# A nanobody interface with toluene-4-monooxygenase system protein D

The target was toluene-4-monooxygenase system protein D from Actinomycetes.

Target sequence: MKNPVGPILRMGDEVEQVIAAIEDDNPDKEIEVVDRGAYVRVQGEDRVVLTEETLRRYLGSEFEIRSLETMMSSFAGRAITTSGAIVWERISARKAAAAGKGVRA

Starting nanobody, numbered sequentially along the chain: EVQLVESGGRLVRTGGSLRLSCAASGSISGIDIMGWFRQAPGKEREVVALIDLRYGRTWHADFVKGRFTISRDNAKNTVYLQMNSLKPEDTAVYYCAAEDAVTLSKYWGQGTQVTVSS

Predicted starting complex, target first:
């Protein structure tokens, strides 16, 4: 994997459901899951998507994607949050231009 | 190849403070997580604190929250562990670790001894 992106999640009760949702939202990608005890690294190549719709299928209809902030200690790549999804993607000039919502360099 | 060199461990009294340093060198461009672990005699190595080198996000184990703080110096590729309100149970060898996001390799320093006397 050359451009790994994705969340680094603190271990907790909901981590397995979040991982499953990430796998469902990225069916064409190998998702690497690396358990380091206190945290889990979850990553894929170039771009990983996680939608609120899929999260709600695993965690309940009241789940809000903002709640991931309490679970996510860090991430690889750049994180872009919209009203219904979070995307982790490689940092590039093309991605920065396309996203428009990225953190200022 | 990544090399990590810890320093700063010594004998301190209960209630005292200590600052540990870890300098990273070598092929460090892929390193995104660094942290501190500790191992007391007869116990398993345990994670103390982690820091994300890109965004500065930190995590601390519950047994050190409010007492220890991980931080970094971007200019020197160095991370620190500020240890306050030290207790005898904090006595351990403290290890620096680094993780490469691309290769998933994990690197360790040789350790620095911290001893807290009553």
């Amino acid at each position: 994997m050359k451009n790994p992106v994705g969340p680094i999640l603190r271990m907790g009760d909901e981590v397995e459901q979040v991982i499953a949702a990430i796998e469902d939202d990225n069916p064409d990608k190998e998702i690497e899951v690396v358990d380091r005890g206190a945290y889990v690294r979850v990553q894929g190549e170039d771009r990983v998507v996680l939608t609120e719709e899929t999260l709600r299928r695993y965690l309940g209809s009241e789940f809000e994607i903002r709640s991931l902030e309490t679970m996510m200690s860090s991430f690889a790549g750049r994180a872009i949050t919209t009203s219904g999804a979070i995307v982790w993607e490689r940092i590039s000039a093309r991605k920065a231009a396309a996203a428009g919502k990225g953190v200022r360099a | 190849e990544v090399q990590l060199v810890e320093s700063g461990g010594r004998l301190v009294r209960t209630g005292g403070s200590l600052r540990l340093s870890c300098a990273a060198s070598g092929s460090i461009s892929g390193i995104d997580i660094m942290g501190w672990f500790r191992q007391a005699p007869g116990k398993e190595r345990e994670v103390v604190a982690l820091i994300d080198l890109r965004y500065g996000r930190t995590w601390h184990a519950d047994f050190v929250k409010g007492r220890f703080t991980i931080s970094r110096d971007n200019a020197k590729n160095t991370v620190y562990l500020q240890m306050n309100s030290l207790k005898p149970e904090d006595t351990a060898v403290y290890y620096c670790a680094a993780e490469d996001a691309v290769t998933l390799s994990k690197y360790w320093g040789q350790g620095t001894q911290v001893t807290v006397s009553s």

Every structure and binding effect described here was predicted by computation, not measured.

## CDR2 beside target R10 and Y39

The first trial made two substitutions in the binder's CDR2, L50→M and W59→D. L50 had rested against target Y39, and W59 against target R10. Predicted affinity rose sharply, and the variant became the current lead. M50 stayed on target Y39, while D59 formed a salt bridge with target R10 and a hydrogen bond with target S73. Nearby, binder R57 gained hydrogen bonds to the backbone of target M72 and S73. A carboxylate probably suited the target arginine better than an indole did, although the share of each substitution was not resolved.

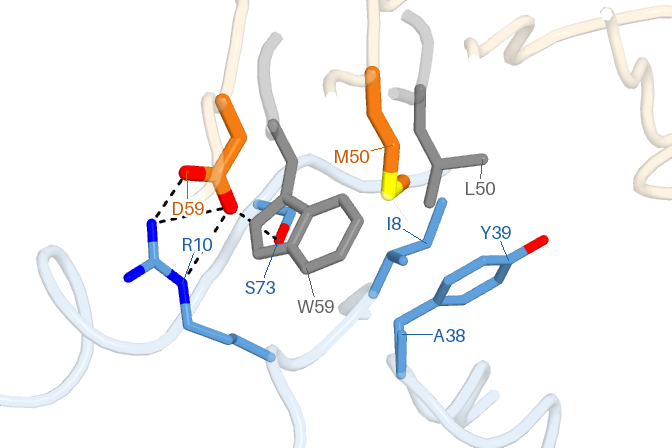
W59→D and L50→M, with old side chains in gray, new ones in orange, and target residues including R10, Y39 and S73 in blue. Here and below, any dashes link polar atoms that lie close in one sampled model; only those that persist from model to model count as bonds in the text.

## Charged and polar contacts across the loops

The second trial combined D32→N, R54→K and R57→K. Binder D32, in CDR1, had paired with target R41. In CDR2, R54 had lain against target I91, and R57 had touched target F75 while bonding to the neighboring backbone. The substitutions were predicted to impair binding severely, and the variant could not be placed reliably on the target. Though conservative in appearance, they removed a negative charge and the branched hydrogen-bonding groups of both arginines, any of which may have mattered.

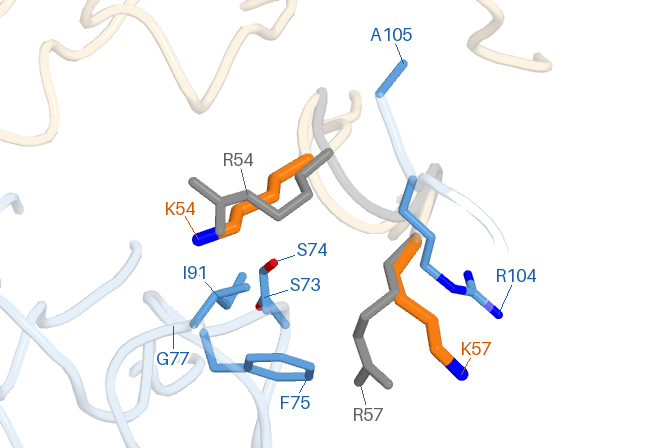
R57→K and R54→K, overlaid on the earlier design's pose, near target S73, F75 and I91.

The third trial replaced an acid in each binder loop: D32→Y, D59→Q and E99→H. D32 had formed a salt bridge with target R41, D59 with target R10, and E99 with target R36 and R41. Predicted affinity fell steeply, and no dependable binding geometry emerged. The likely explanation was that this arginine-rich surface needed negative partners.

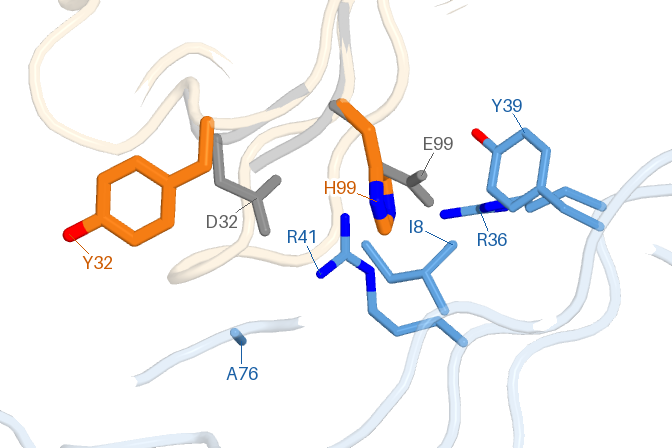
E99→H and D32→Y, overlaid on the earlier design's pose, near target R36, Y39 and R41.

Next came D52→G, E99→D and K106→R. Binder D52 had hydrogen-bonded to target S74, while E99 and K106, both in CDR3, had done so to target Y39. This variant was inferior by the score. G52 only grazed the target, and D99 kept the bond to target Y39 but lost the salt bridges. R106 reached the backbone of target R36, bringing like charges together. Either lost polar contacts or added repulsion could have been responsible.

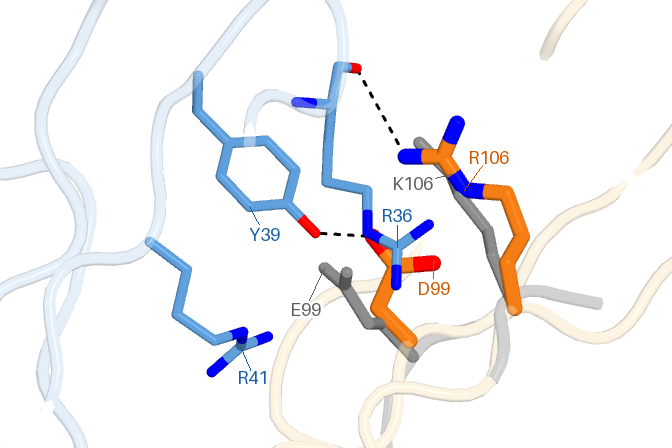
E99→D and K106→R with target R36, Y39 and R41.

The fifth trial made D52→N alone, exchanging the binder acid that bonded to target S74 for its amide. It was predicted to boost binding greatly and was carried into the current lead. N52 retained that bond and added one to the backbone of target F75. An amide can donate hydrogen bonds where a carboxylate only accepts them, which plausibly made it a better match for this target strand.

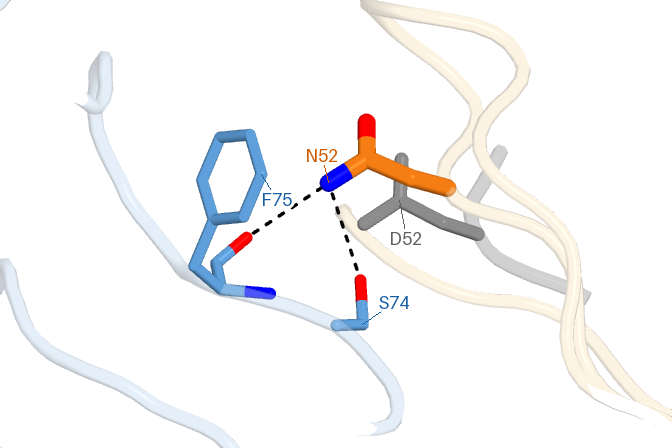
D52→N with target S74 and F75.

The sixth trial paired I33→L with E99→D. Binder I33 had touched target I8, and E99 had engaged target R36, Y39 and R41. The product was expected to be a weaker binder than the current lead. L33 contacted target I8 and Y39, and this time D99 preserved the salt bridges and hydrogen bond. The shorter acid no longer lay against the target Y39 side chain, however, and binder M50 lost touch with target S73, so looser packing was a possible cause.

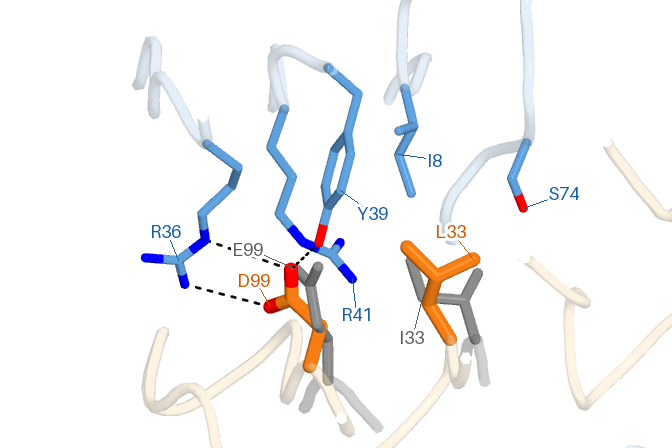
E99→D and I33→L with target I8, R36, Y39 and R41.

In the seventh trial, R57→A shortened a binder side chain that, in the current lead, paired with target E69, touched target F75 and bonded to the backbone of target E69, M72 and S73. A large fall in predicted affinity followed. Alanine made no lasting contact, suggesting that the arginine's reach and hydrogen-bond donors had fastened CDR2 to the target.

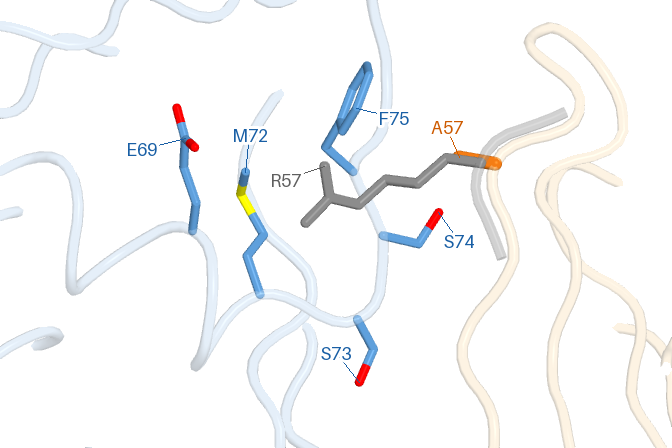
R57→A with target E69, M72, S73 and F75.

## CDR3 around target R36

The eighth trial reversed a binder charge with K106→E, at the lysine that had hydrogen-bonded to target Y39. The substitution was predicted to diminish binding. E106 lay against target R36 without forming a salt bridge, and the bond to the tyrosine was gone. Placing an acid near an arginine was apparently not enough to earn a useful pairing.

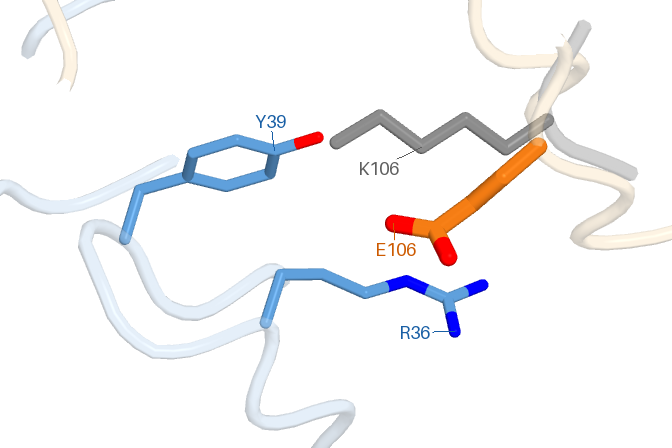
K106→E with target R36 and Y39.

S105→K and K106→Y were tested together in the ninth trial. Binder S105 had only brushed target R36, next to the bond from K106 to target Y39. Predicted affinity fell. K105 remained at the margin, while Y106 gave up the hydrogen bond and settled against target R36. A lysine at position 105 may have been unwelcome near that arginine, but the contacts did not establish a cause.

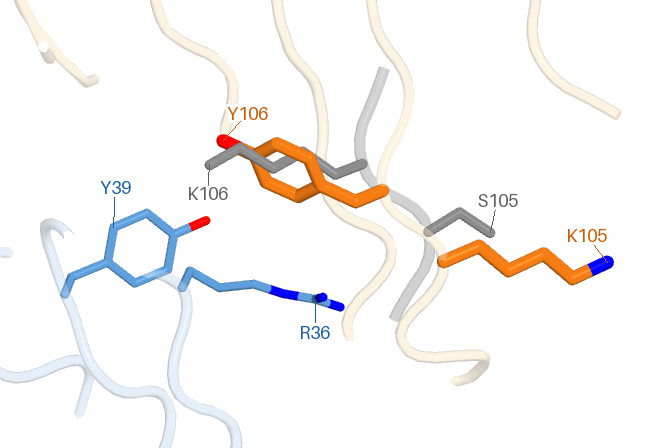
K106→Y and S105→K with target R36 and Y39.

The tenth trial introduced N52→I, L104→Y and K106→M. Binder N52 had bonded to target S74 and F75, and K106 to target Y39. L104 had rested on target E32 and V34, with a backbone hydrogen bond to target R36. By the score the variant was far inferior, and its position on the target was uncertain. Lost hydrogen bonds at positions 52 and 106, or crowding by a ring at 104, might have accounted for this.

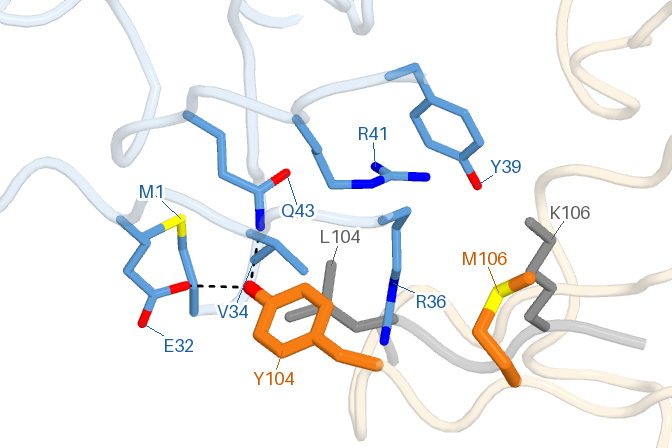
L104→Y and K106→M with target E32, V34, R36 and Y39.

The eleventh trial joined D59→W to E99→D and A101→L. Binder D59 had paired with target R10 and E99 with target R36 and R41, while the A101 backbone had bonded to target Q43. A much weaker binder was expected, and no convincing complex was obtained. Removing the charge opposite target R10 was a plausible cause, though the CDR3 substitutions could have contributed.

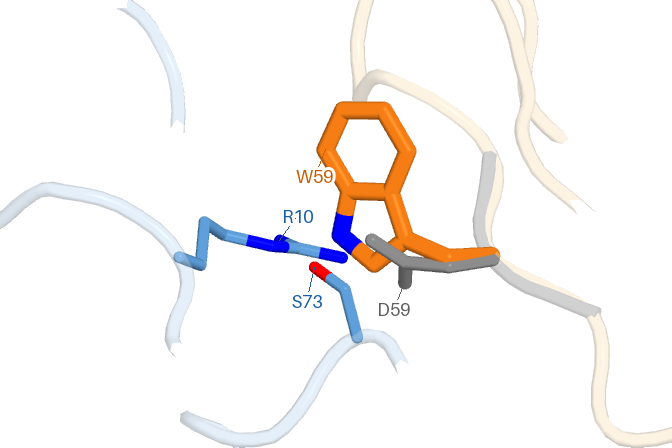
D59→W, overlaid on the earlier design's pose, near target R10 and S73.

## The CDR2 arginines and the packing sites

The twelfth trial made R54→S, where the binder arginine had leaned on target I91. This was predicted to impair binding. Serine held no persistent contact and was probably too short to reach the target loop.

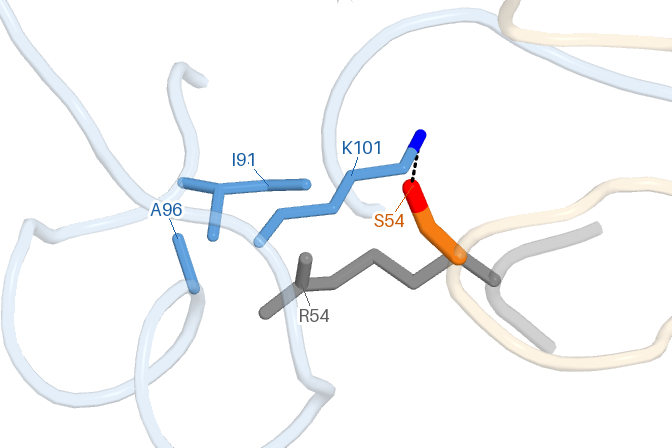
R54→S with target I91, A96 and K101.

The thirteenth trial combined R57→A with D59→W. Binder R57 had held target E69 and the nearby backbone, and D59 had engaged target R10 and S73. Predicted affinity fell far below that of the current lead. A57 had no stable partner, and W59 touched target R10 and S73 without a salt bridge or hydrogen bond. Since R57→A had already been very costly alone, the tryptophan's share was unclear.

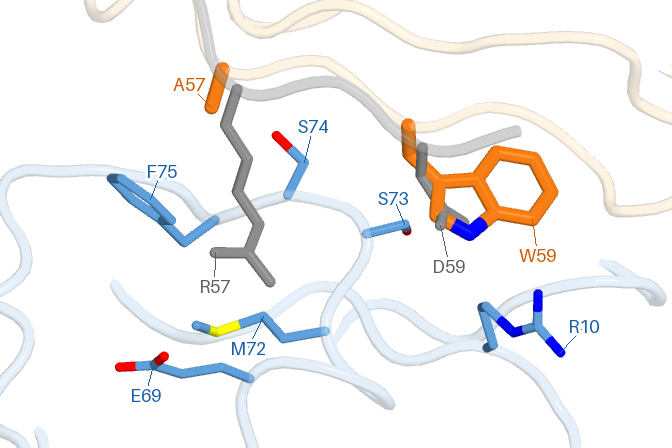
R57→A and D59→W with target R10, E69, M72 and S73.

In the fourteenth trial, R54→I put a hydrophobic side chain where the binder arginine had met target I91. The result was inferior by the score. I54 still touched target I91, so the contacts did not explain the decline. Arginine's length or charge may have supplied something that neither serine nor isoleucine could.

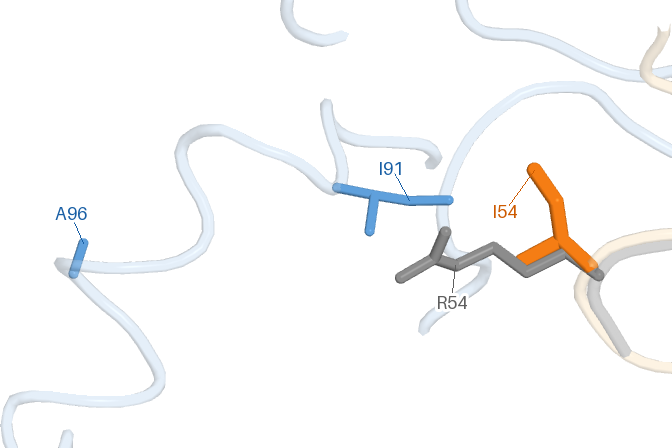
R54→I with target I91 and A96.

The fifteenth trial made M50→R and L104→H. Binder M50 had sat against target Y39 and S73, and L104 against target E32 and V34. The pair was predicted to diminish binding greatly, leaving no trustworthy arrangement to inspect. Both substitutions put polar groups in place of nonpolar packing residues, and R50 may also have been repelled by the target's arginines.

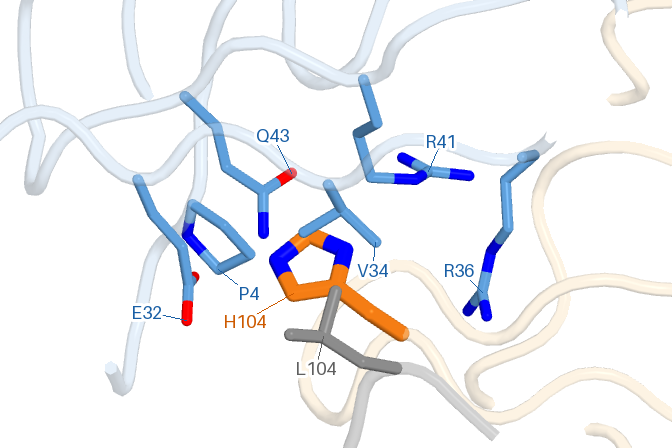
L104→H, overlaid on the earlier design's pose, near target E32, V34 and R36.

R54→G, R57→K and V102→T followed in the sixteenth trial. Binder R54 had touched target I91, R57 had bonded to target E69, M72 and S73, and V102 had rested on target P4. Predicted affinity fell. G54 lost contact, K57 merely lay against target S74, and T102 skimmed the target's N-terminus. Positive charge alone seemed unable to reproduce the R57 network, although any of these losses could have lowered the prediction.

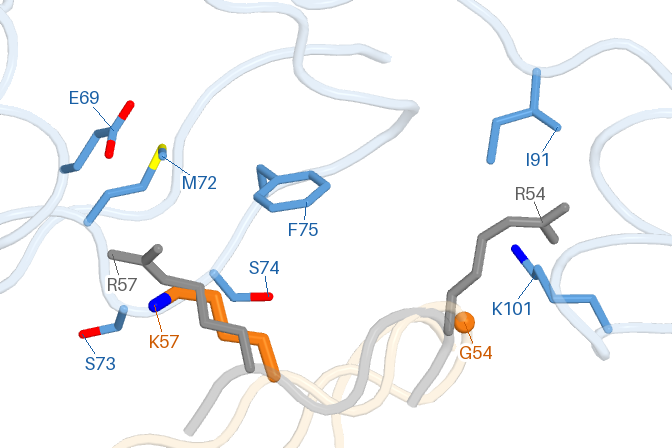
R57→K and R54→G with target E69, S73, S74 and I91.

## CDR1 and CDR3 around target Y39

The seventeenth trial brought together I33→L, E99→D and K106→Y. Binder I33 had touched target I8, E99 had paired with target R36 and R41, and both E99 and K106 had bonded to target Y39. The combination was predicted to improve binding and became the current lead. L33 contacted target I8 and Y39, D99 kept the polar bonds and also lay against target Y39, and Y106 rested on target R36.

Each substitution had previously appeared in an unfavored variant. Only K106→Y distinguished this design from that of the sixth trial, so the tyrosine helped in this setting. Its ring may have steadied target R36 beside the shorter acid.

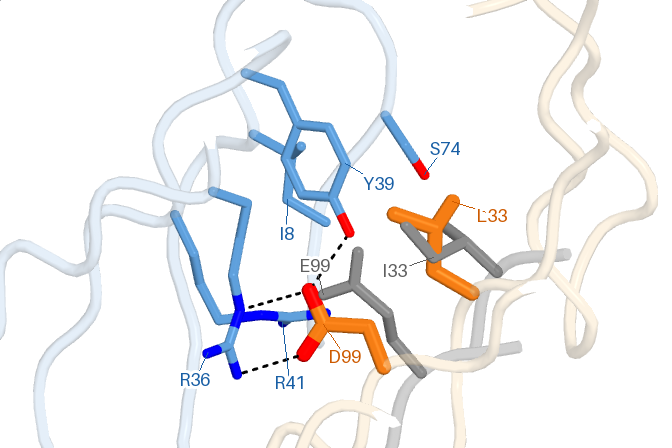
E99→D and I33→L beside target I8, R36, Y39 and R41.

## CDR2 opposite target R10 and I91

The eighteenth trial made D59→Y alone, replacing the binder acid that engaged target R10 and S73. Predicted affinity fell heavily. Tyrosine touched both residues but made neither the salt bridge nor the hydrogen bond. As with tryptophan, aromatic packing appeared to be a poor exchange for these polar interactions.

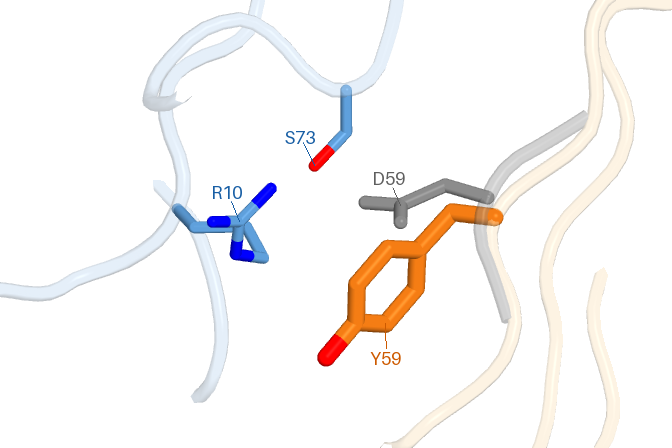
D59→Y with target R10 and S73.

The nineteenth trial paired R54→Y with Y106→N, at binder positions that had touched target I91 and R36, respectively. The variant was expected to be a far weaker binder. Y54 spread across target I91, A96 and A99, and N106 still met target R36, so the contacts offered no clear explanation. Loss of the arginine, of the ring at 106, or of both may have outweighed the wider contact.

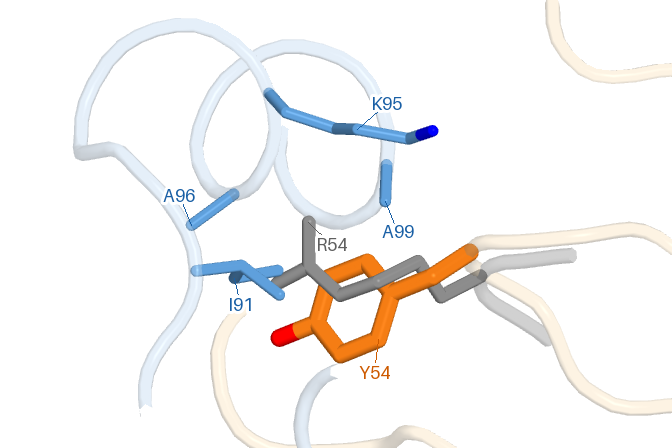
R54→Y with target I91, K95, A96 and A99.

## The whole interface

The best design overall came from the seventeenth trial. It carried I33→L, L50→M, D52→N, W59→D, E99→D and K106→Y, had a confidently modelled interface, and was far superior to the starting nanobody by the score.

Final sequence: EVQLVESGGRLVRTGGSLRLSCAASGSISGIDLMGWFRQAPGKEREVVAMINLRYGRTDHADFVKGRFTISRDNAKNTVYLQMNSLKPEDTAVYYCAADDAVTLSYYWGQGTQVTVSS

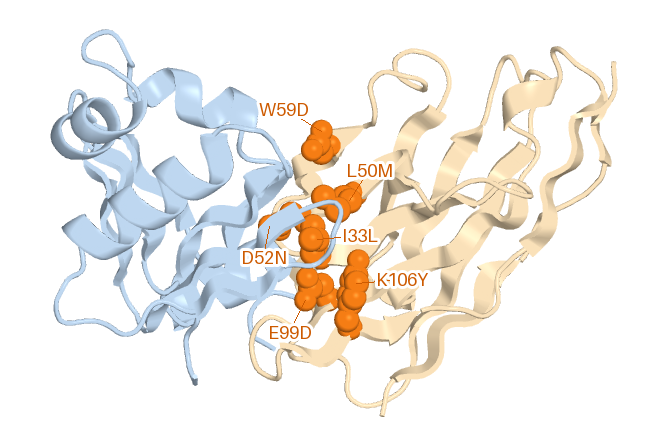
The final complex, with the target in pale blue, the binder in pale orange, and side chains that differ from the start as orange spheres.

The predictions favored a binder that met the target's arginines with well-placed acids: D59 opposite target R10, D32 opposite target R41, and an acid at 99 pairing with target R36 and R41. Aspartate at 99 was favored only in the company of binder L33, against target I8 and Y39, and binder Y106, against target R36.

In the binder's CDR2, single substitutions gave the clearest preferences. Besides aspartate at 59, these were asparagine at 52 for target S74 and the F75 backbone, arginine at 57 for target E69 and the M72 and S73 backbone, and arginine at 54 beside target I91. Nonpolar binder residues M50, V102 and L104 covered target Y39, P4 and V34, respectively, although their individual contributions were never isolated.

The predictions disfavored removing the binder's acids, placing aromatic rings at 59, replacing either of those CDR2 arginines, putting glutamate at 106, and combinations that made the nonpolar packing positions polar. On this target they generally preferred side chains that completed specific salt bridges and hydrogen bonds to those that simply touched the same surface.